# Mutating a nanobody against a DUF7716 protein

The starting design was a 119-residue nanobody (VHH) modelled against a DUF7716 domain-containing protein from Gammaproteobacteria.

Target sequence: MTIDVLITLATVLLKIEDLPWEYALYIPAAEATWSEDMKCMVLDPEETDDPDDDPDVAKVNCLKYALTISDVQDIVENANAQKKNIDSKVLLDAIKYYYDNGAFITLS

Starting nanobody: EVKLVESGGGLVQPGGSLRLSCAASGFTVSDARMGWYRQTPGKQRDLVADILASGRTYYGDSVKGRFTISRDNTKNTVYLQMNSLKPEDTAVYYCARRDNIGGNRRKYWGQGTQVTVSS

Numbering runs sequentially along each chain, without an antibody scheme. All structures and binding outcomes here were computed, and none was measured.

The nanobody sat against an acidic target helix. From CDR1, R33 formed a salt bridge with target D71 and hydrogen bonds with target T68 and S70. In CDR2, L52 and S54 met target D74, R56 paired with target E17 and E77, and Y58 contacted target W21, S70 and Q73. In CDR3, N100 bonded to the backbone of target A66, G102 bonded to target Y99, and R105 reached target P51, D54 and Y65.

Each step was compared with the parent, meaning the best design up to that point.

## Step 1: L52M

L52M was predicted to be strongly advantageous. Leucine had rested against target D74, whereas methionine reached target S70 as well. Nearby, binder A53 gained contact with target F104, and the backbone of binder S54 bonded to D74. The longer, unbranched side chain probably let CDR2 settle against the helix. This design became the parent.

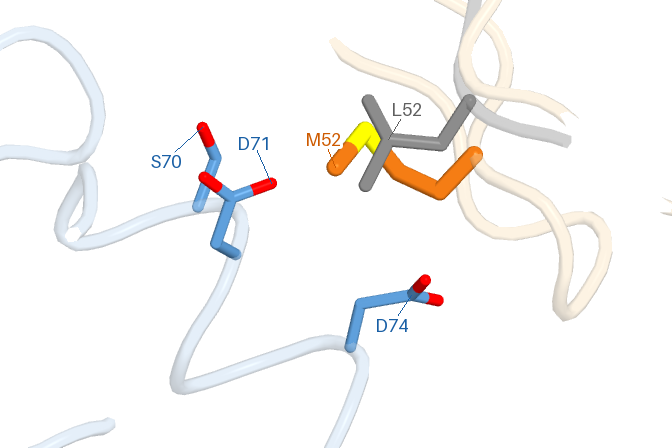
L52M is shown with the old side chain in gray, the new one in orange, and target S70, D71 and D74 in blue. Here and below, any dashes link polar atoms that lie close in one sampled model; the text counts only contacts that most of the models share.

## Step 2: R98N+N100V+G103Y

The prediction for R98N+N100V+G103Y was severely damaging. In the parent, N100 bonded to the backbone of target A66, while R98 and G103 only grazed the target. Valine cannot make that side-chain bond, and tyrosine may have crowded the loop, but no reliable pose emerged to show either effect.

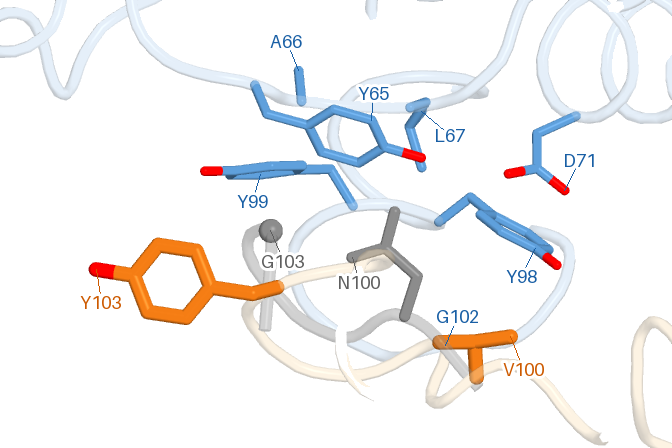
N100V and G103Y are shown near target Y65, A66, L67 and Y99.

## Step 3: Y58S+I101L+G103L

Y58S+I101L+G103L was also predicted to be severely damaging, and the nanobody could not be placed with confidence. Serine removed the ring that had lain against target W21 and S70. That was a plausible cause, but it could not be separated from the leucines introduced into CDR3.

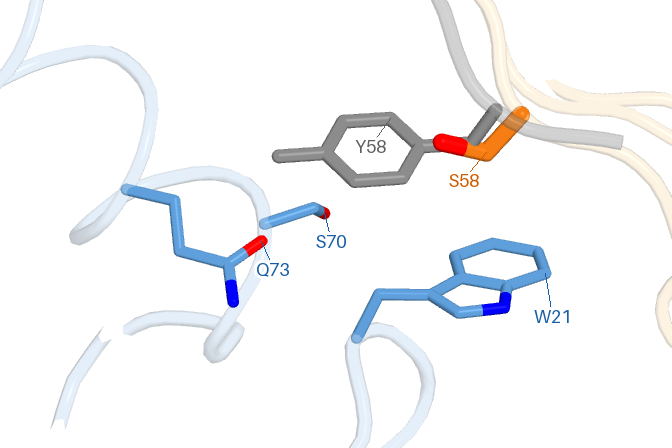
Y58S is shown beside target W21, S70 and Q73.

## Step 4: N100S

On its own, N100S was predicted to be damaging. The hydrogen bond to the backbone of target A66 disappeared, and serine only brushed the surrounding surface. Although still polar, it was probably too short to replace the asparagine amide.

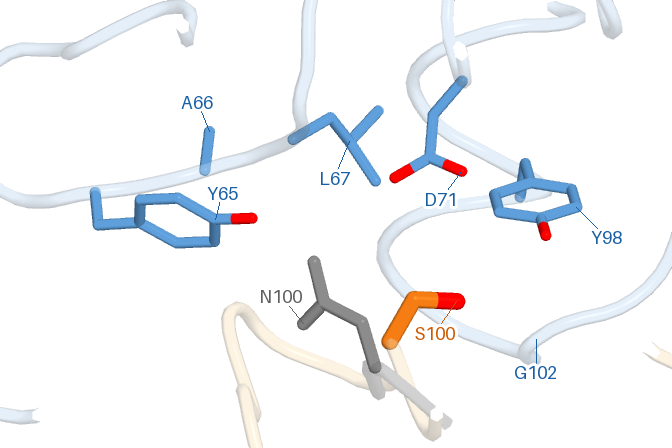
N100S is shown among target A66, L67, D71 and Y98.

## Step 5: I101Q

I101Q came out as damaging in the prediction. Isoleucine had leaned on target N101, and glutamine instead bonded to the backbone of target D100. Binder R98 also gained a bond to target Y65. New hydrogen bonds need not be a net gain, since polar groups must give up water to form them.

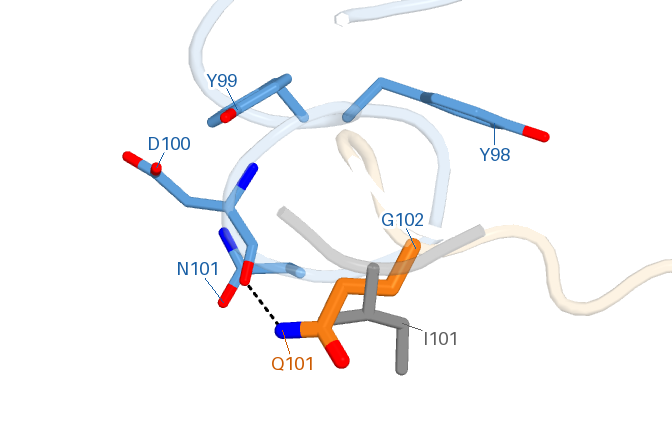
I101Q is shown near target D100, N101 and G102.

## Step 6: Y58D+N100S

Together, Y58D+N100S were predicted to be severely damaging, with no dependable pose. N100S alone had done less harm, which suggested a further cost at binder position 58. Aspartate there removed the aromatic contact with target W21 and brought a negative charge toward an acidic surface.

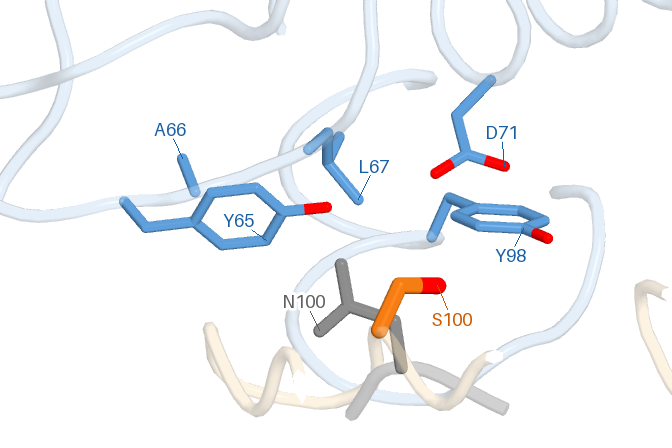
N100S is shown with target Y65, A66, L67 and D71.

## Step 7: I101L

I101L was predicted to be damaging. Leucine still touched target N101, but binder N100 switched its bond from the backbone of target A66 to that of target G102, and binder G102 lost a bond to target Y99. Moving the side-chain branch may have altered how CDR3 lay.

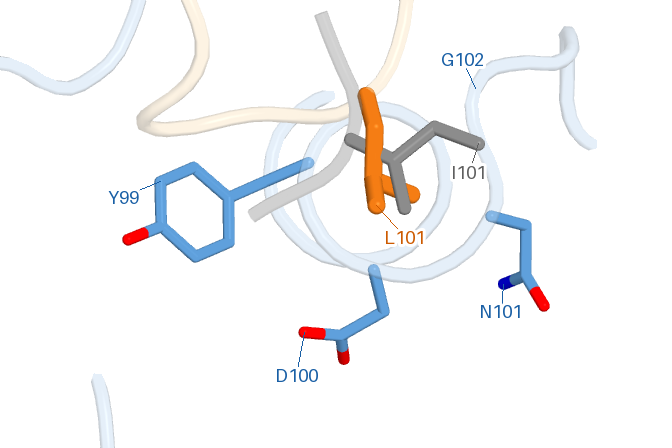
I101L is shown beside target Y99, D100 and N101.

## Step 8: R56K

For R56K, the predicted effect was severely damaging. Arginine had bridged target E17 and E77 while hydrogen-bonding to target Q73, and lysine kept only the E77 salt bridge. Because the charge was unchanged, the difference probably lay in arginine's broad guanidinium group, which can serve several partners at once.

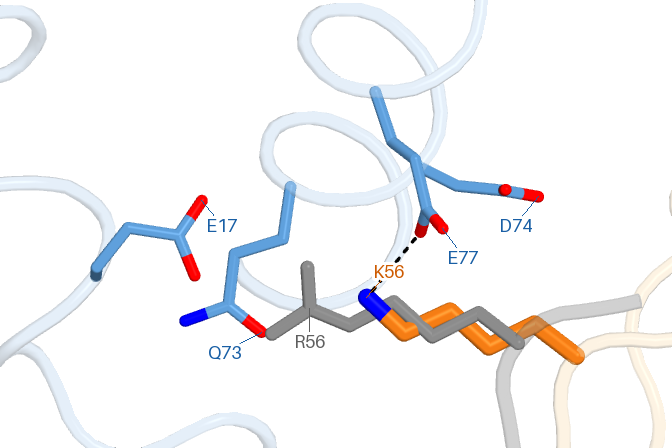
R56K is shown with target E17, Q73, D74 and E77.

## Step 9: R33N+M52S+R105W

R33N+M52S+R105W was predicted to be severely damaging, and the nanobody shifted on the target. Binder N33 hydrogen-bonded to target D71 but lacked arginine's salt bridge and its bonds to target T68 and S70. Binder S52 bonded to target D74 without reaching S70, while W105 engaged target Y65. Removing positive charge from this interface may have contributed.

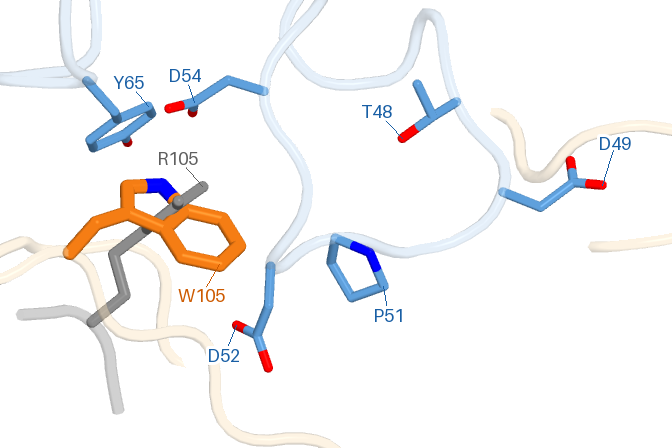
R105W is shown near target P51, D54 and Y65.

## Step 10: Y58T+N100K+R105L

Modelling found Y58T+N100K+R105L severely damaging and gave no trustworthy pose. The mutations removed the ring against target W21, the amide bonded to target A66 and the arginine along target Y65. Their individual costs could not be told apart.

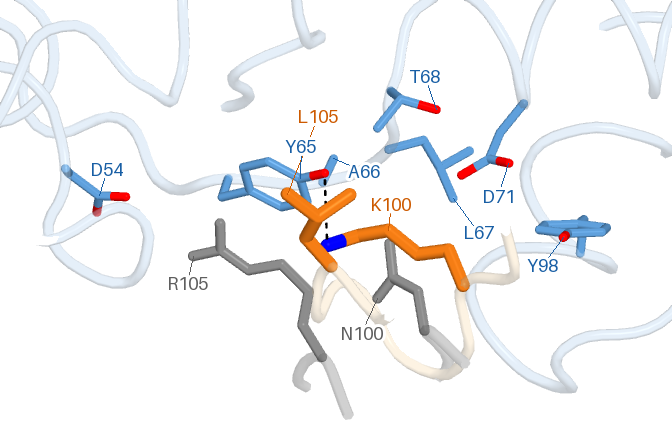
N100K and R105L are shown with target D54, Y65, A66 and D71.

## Step 11: A53I+S54T+I101Q

A53I+S54T+I101Q was predicted to be advantageous. Binder I53 lay against target Y98 and F104 and added a backbone bond to target D74. Binder T54 kept serine's bonds to D74 and, with its extra methyl group, fitted against target D74, N78 and F104.

Binder Q101 made only glancing contact and had been damaging alone, so the gain probably came from fuller packing by the CDR2 pair. All three mutations passed into the new parent.

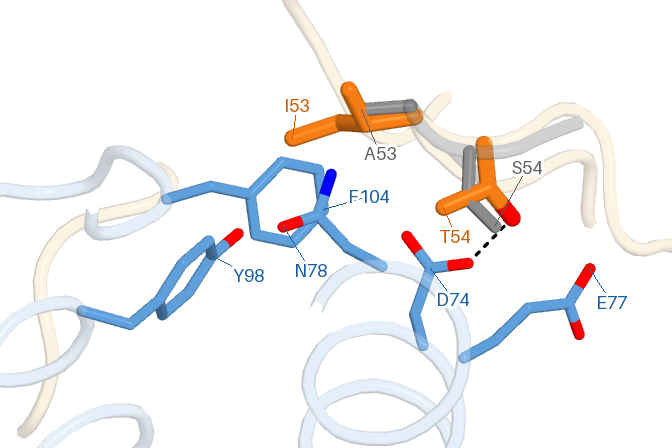
A53I and S54T are shown beside target D74, N78, Y98 and F104.

## Step 12: M52I+T54S

The pair M52I+T54S was predicted to be severely damaging. Isoleucine touched target D74 but lost methionine's reach to target S70 and D71. Serine preserved the hydrogen bonds to D74 while giving up threonine's packing, and binder R56 let go of target Q73. Hydrogen bonds to D74 were apparently not enough without a close fit around them.

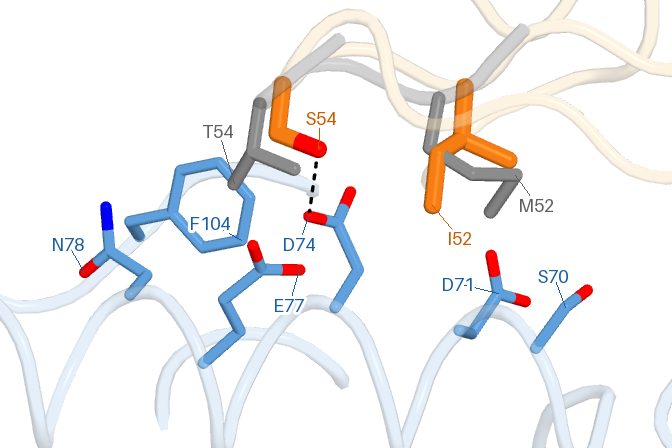
M52I and T54S are shown with target S70, D71, D74 and N78.

## Step 13: R98H+R105Y

R98H+R105Y was damaging in the prediction. In this parent, R98 formed a salt bridge with target D71, and R105 formed one with target D54 while bonding to the nearby loop backbone. Histidine held no steady contact, and tyrosine merely skimmed target Y65. Lost charge pairing was a likely explanation.

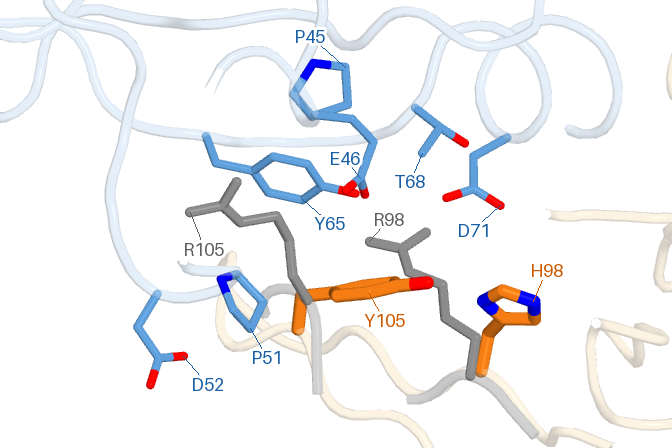
R98H and R105Y are shown near target P45, P51, Y65 and D71.

## Step 14: I53L+N104K

The prediction for I53L+N104K was advantageous. Leucine retained the contacts with target D74 and F104, though not Y98, and binder K104 had no stable partner. Elsewhere, binder T54 reached target E77, N100 regained its bond to target A66, and Q101 settled against target N101. Either better loop seating or added positive charge could have helped. Both mutations were carried forward.

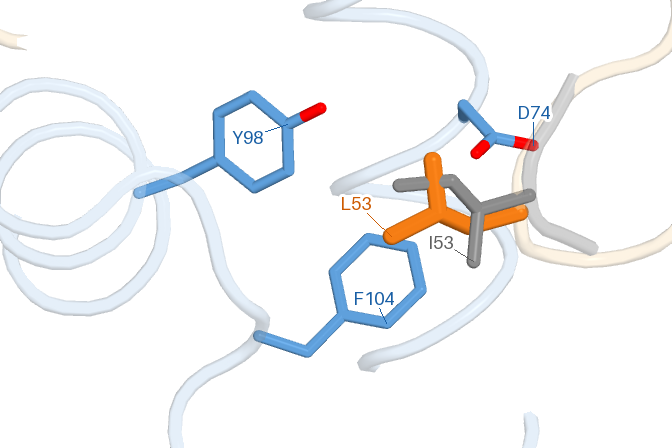
I53L is shown beside target D74, Y98 and F104.

## Step 15: M52L+L53A+T54S

M52L+L53A+T54S, which restored the starting CDR2, was predicted to be severely damaging. Binder position 52 lost target S70 and D71, position 53 lost steady contact altogether, and position 54 no longer reached target E77 or N78. This supported the view that the stretch accounted for much of the predicted gain.

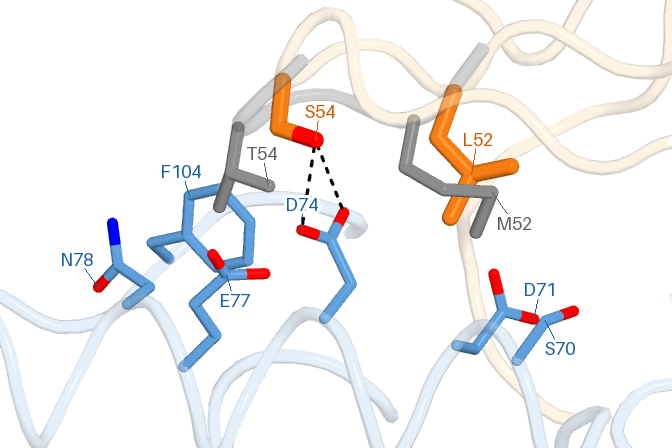
M52L and T54S are shown with target S70, D74, E77 and F104.

## Step 16: M52K+R56G+N100Y

With M52K+R56G+N100Y, the predicted result was severely damaging and the pose was uncertain. Glycine removed the side chain that had joined target E17, Q73 and E77. Given step 8, that loss may have sufficed, although the methionine on the helix and the amide at target A66 were replaced too.

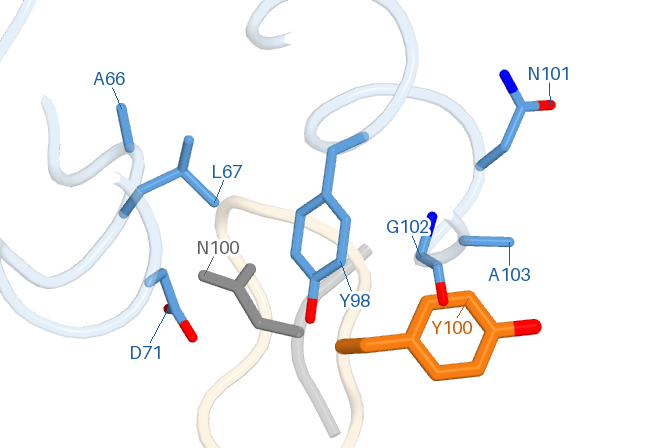
N100Y is shown laid onto the parent's pose, near target A66, L67, D71 and Y98.

## Step 17: L53Y

L53Y was predicted to be damaging. Like leucine, tyrosine lay against target F104 and bonded through its backbone to target D74. The contacts therefore did not explain why the larger ring fared worse.

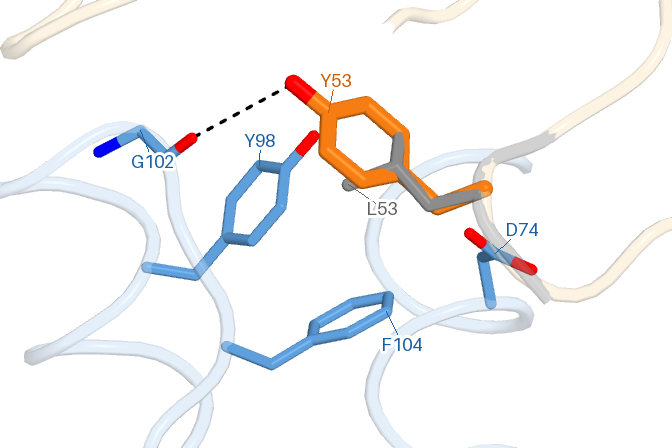
L53Y is shown beside target D74, Y98 and F104.

## Step 18: N100F

Prediction marked N100F as damaging. Phenylalanine rested on target L67 but could not bond to the backbone of target A66, and binder G102 lost a bond to target Y99. Taken with N100S, this suggested that both the length and the polarity of asparagine suited the site.

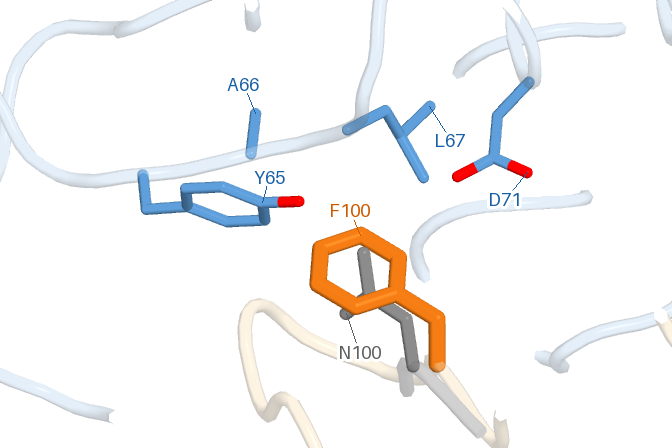
N100F is shown with target Y65, A66, L67 and D71.

## Step 19: Q101M

Q101M was predicted to be tolerated, with essentially no change. Methionine stayed against target N101 without glutamine's bond to the backbone of target D100, implying that this bond added little. The parent was kept.

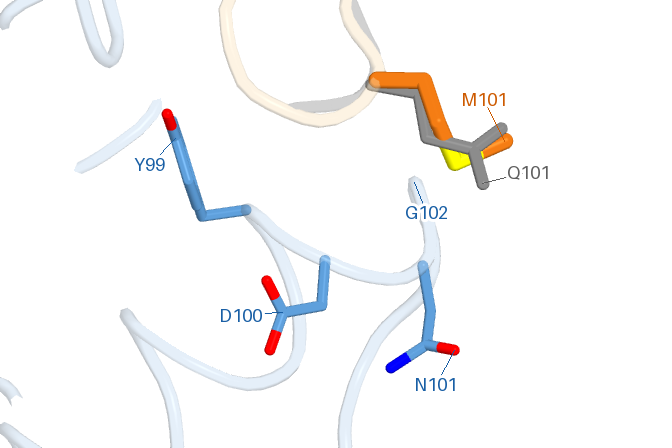
Q101M is shown near target Y99, D100 and N101.

## The final design

The best design came from step 14 and carried L52M+A53L+S54T+I101Q+N104K relative to the start. It was predicted to bind far better than the starting nanobody, and its interface was modelled with confidence.

Final nanobody: EVKLVESGGGLVQPGGSLRLSCAASGFTVSDARMGWYRQTPGKQRDLVADIMLTGRTYYGDSVKGRFTISRDNTKNTVYLQMNSLKPEDTAVYYCARRDNQGGKRRKYWGQGTQVTVSS

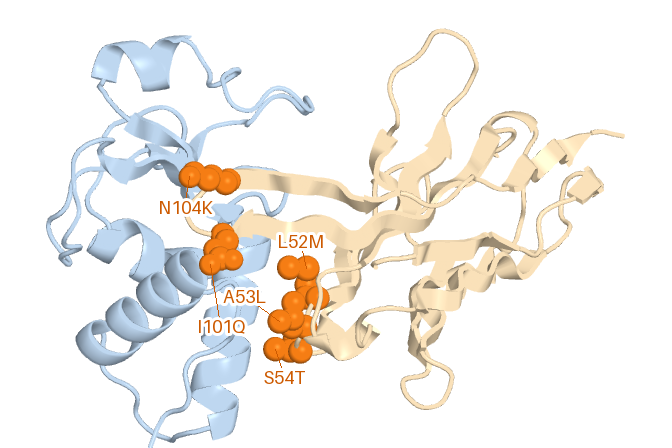
The final complex is shown with the target in pale blue, the binder in pale orange, and side chains that differ from the start as orange spheres.

## What this target wanted from a binder

The predictions favored a CDR2 fitted closely around target D74. This meant flexible methionine at binder position 52, a medium aliphatic side chain at 53 against target F104, and threonine at 54 to combine hydrogen bonding with packing. They strongly favored arginine over lysine at 56, spanning target E17, Q73 and E77.

In CDR3, asparagine was preferred at binder position 100. At 101, isoleucine outperformed glutamine and leucine in an earlier parent, and methionine later matched glutamine, so the final Q101 was not shown to be a benefit. The predictions also supported keeping binder Y58 against target W21 and arginines at 33, 98 and 105 near the target's acidic residues, although that evidence came only from combined mutations.

The changes to avoid were shrinking the side chains across binder positions 52 to 54, placing tyrosine at 53 or serine or phenylalanine at 100, and replacing the interface arginines. Overall, the predictions favored close packing along the acidic helix, flanked by arginines that could reach its carboxylates.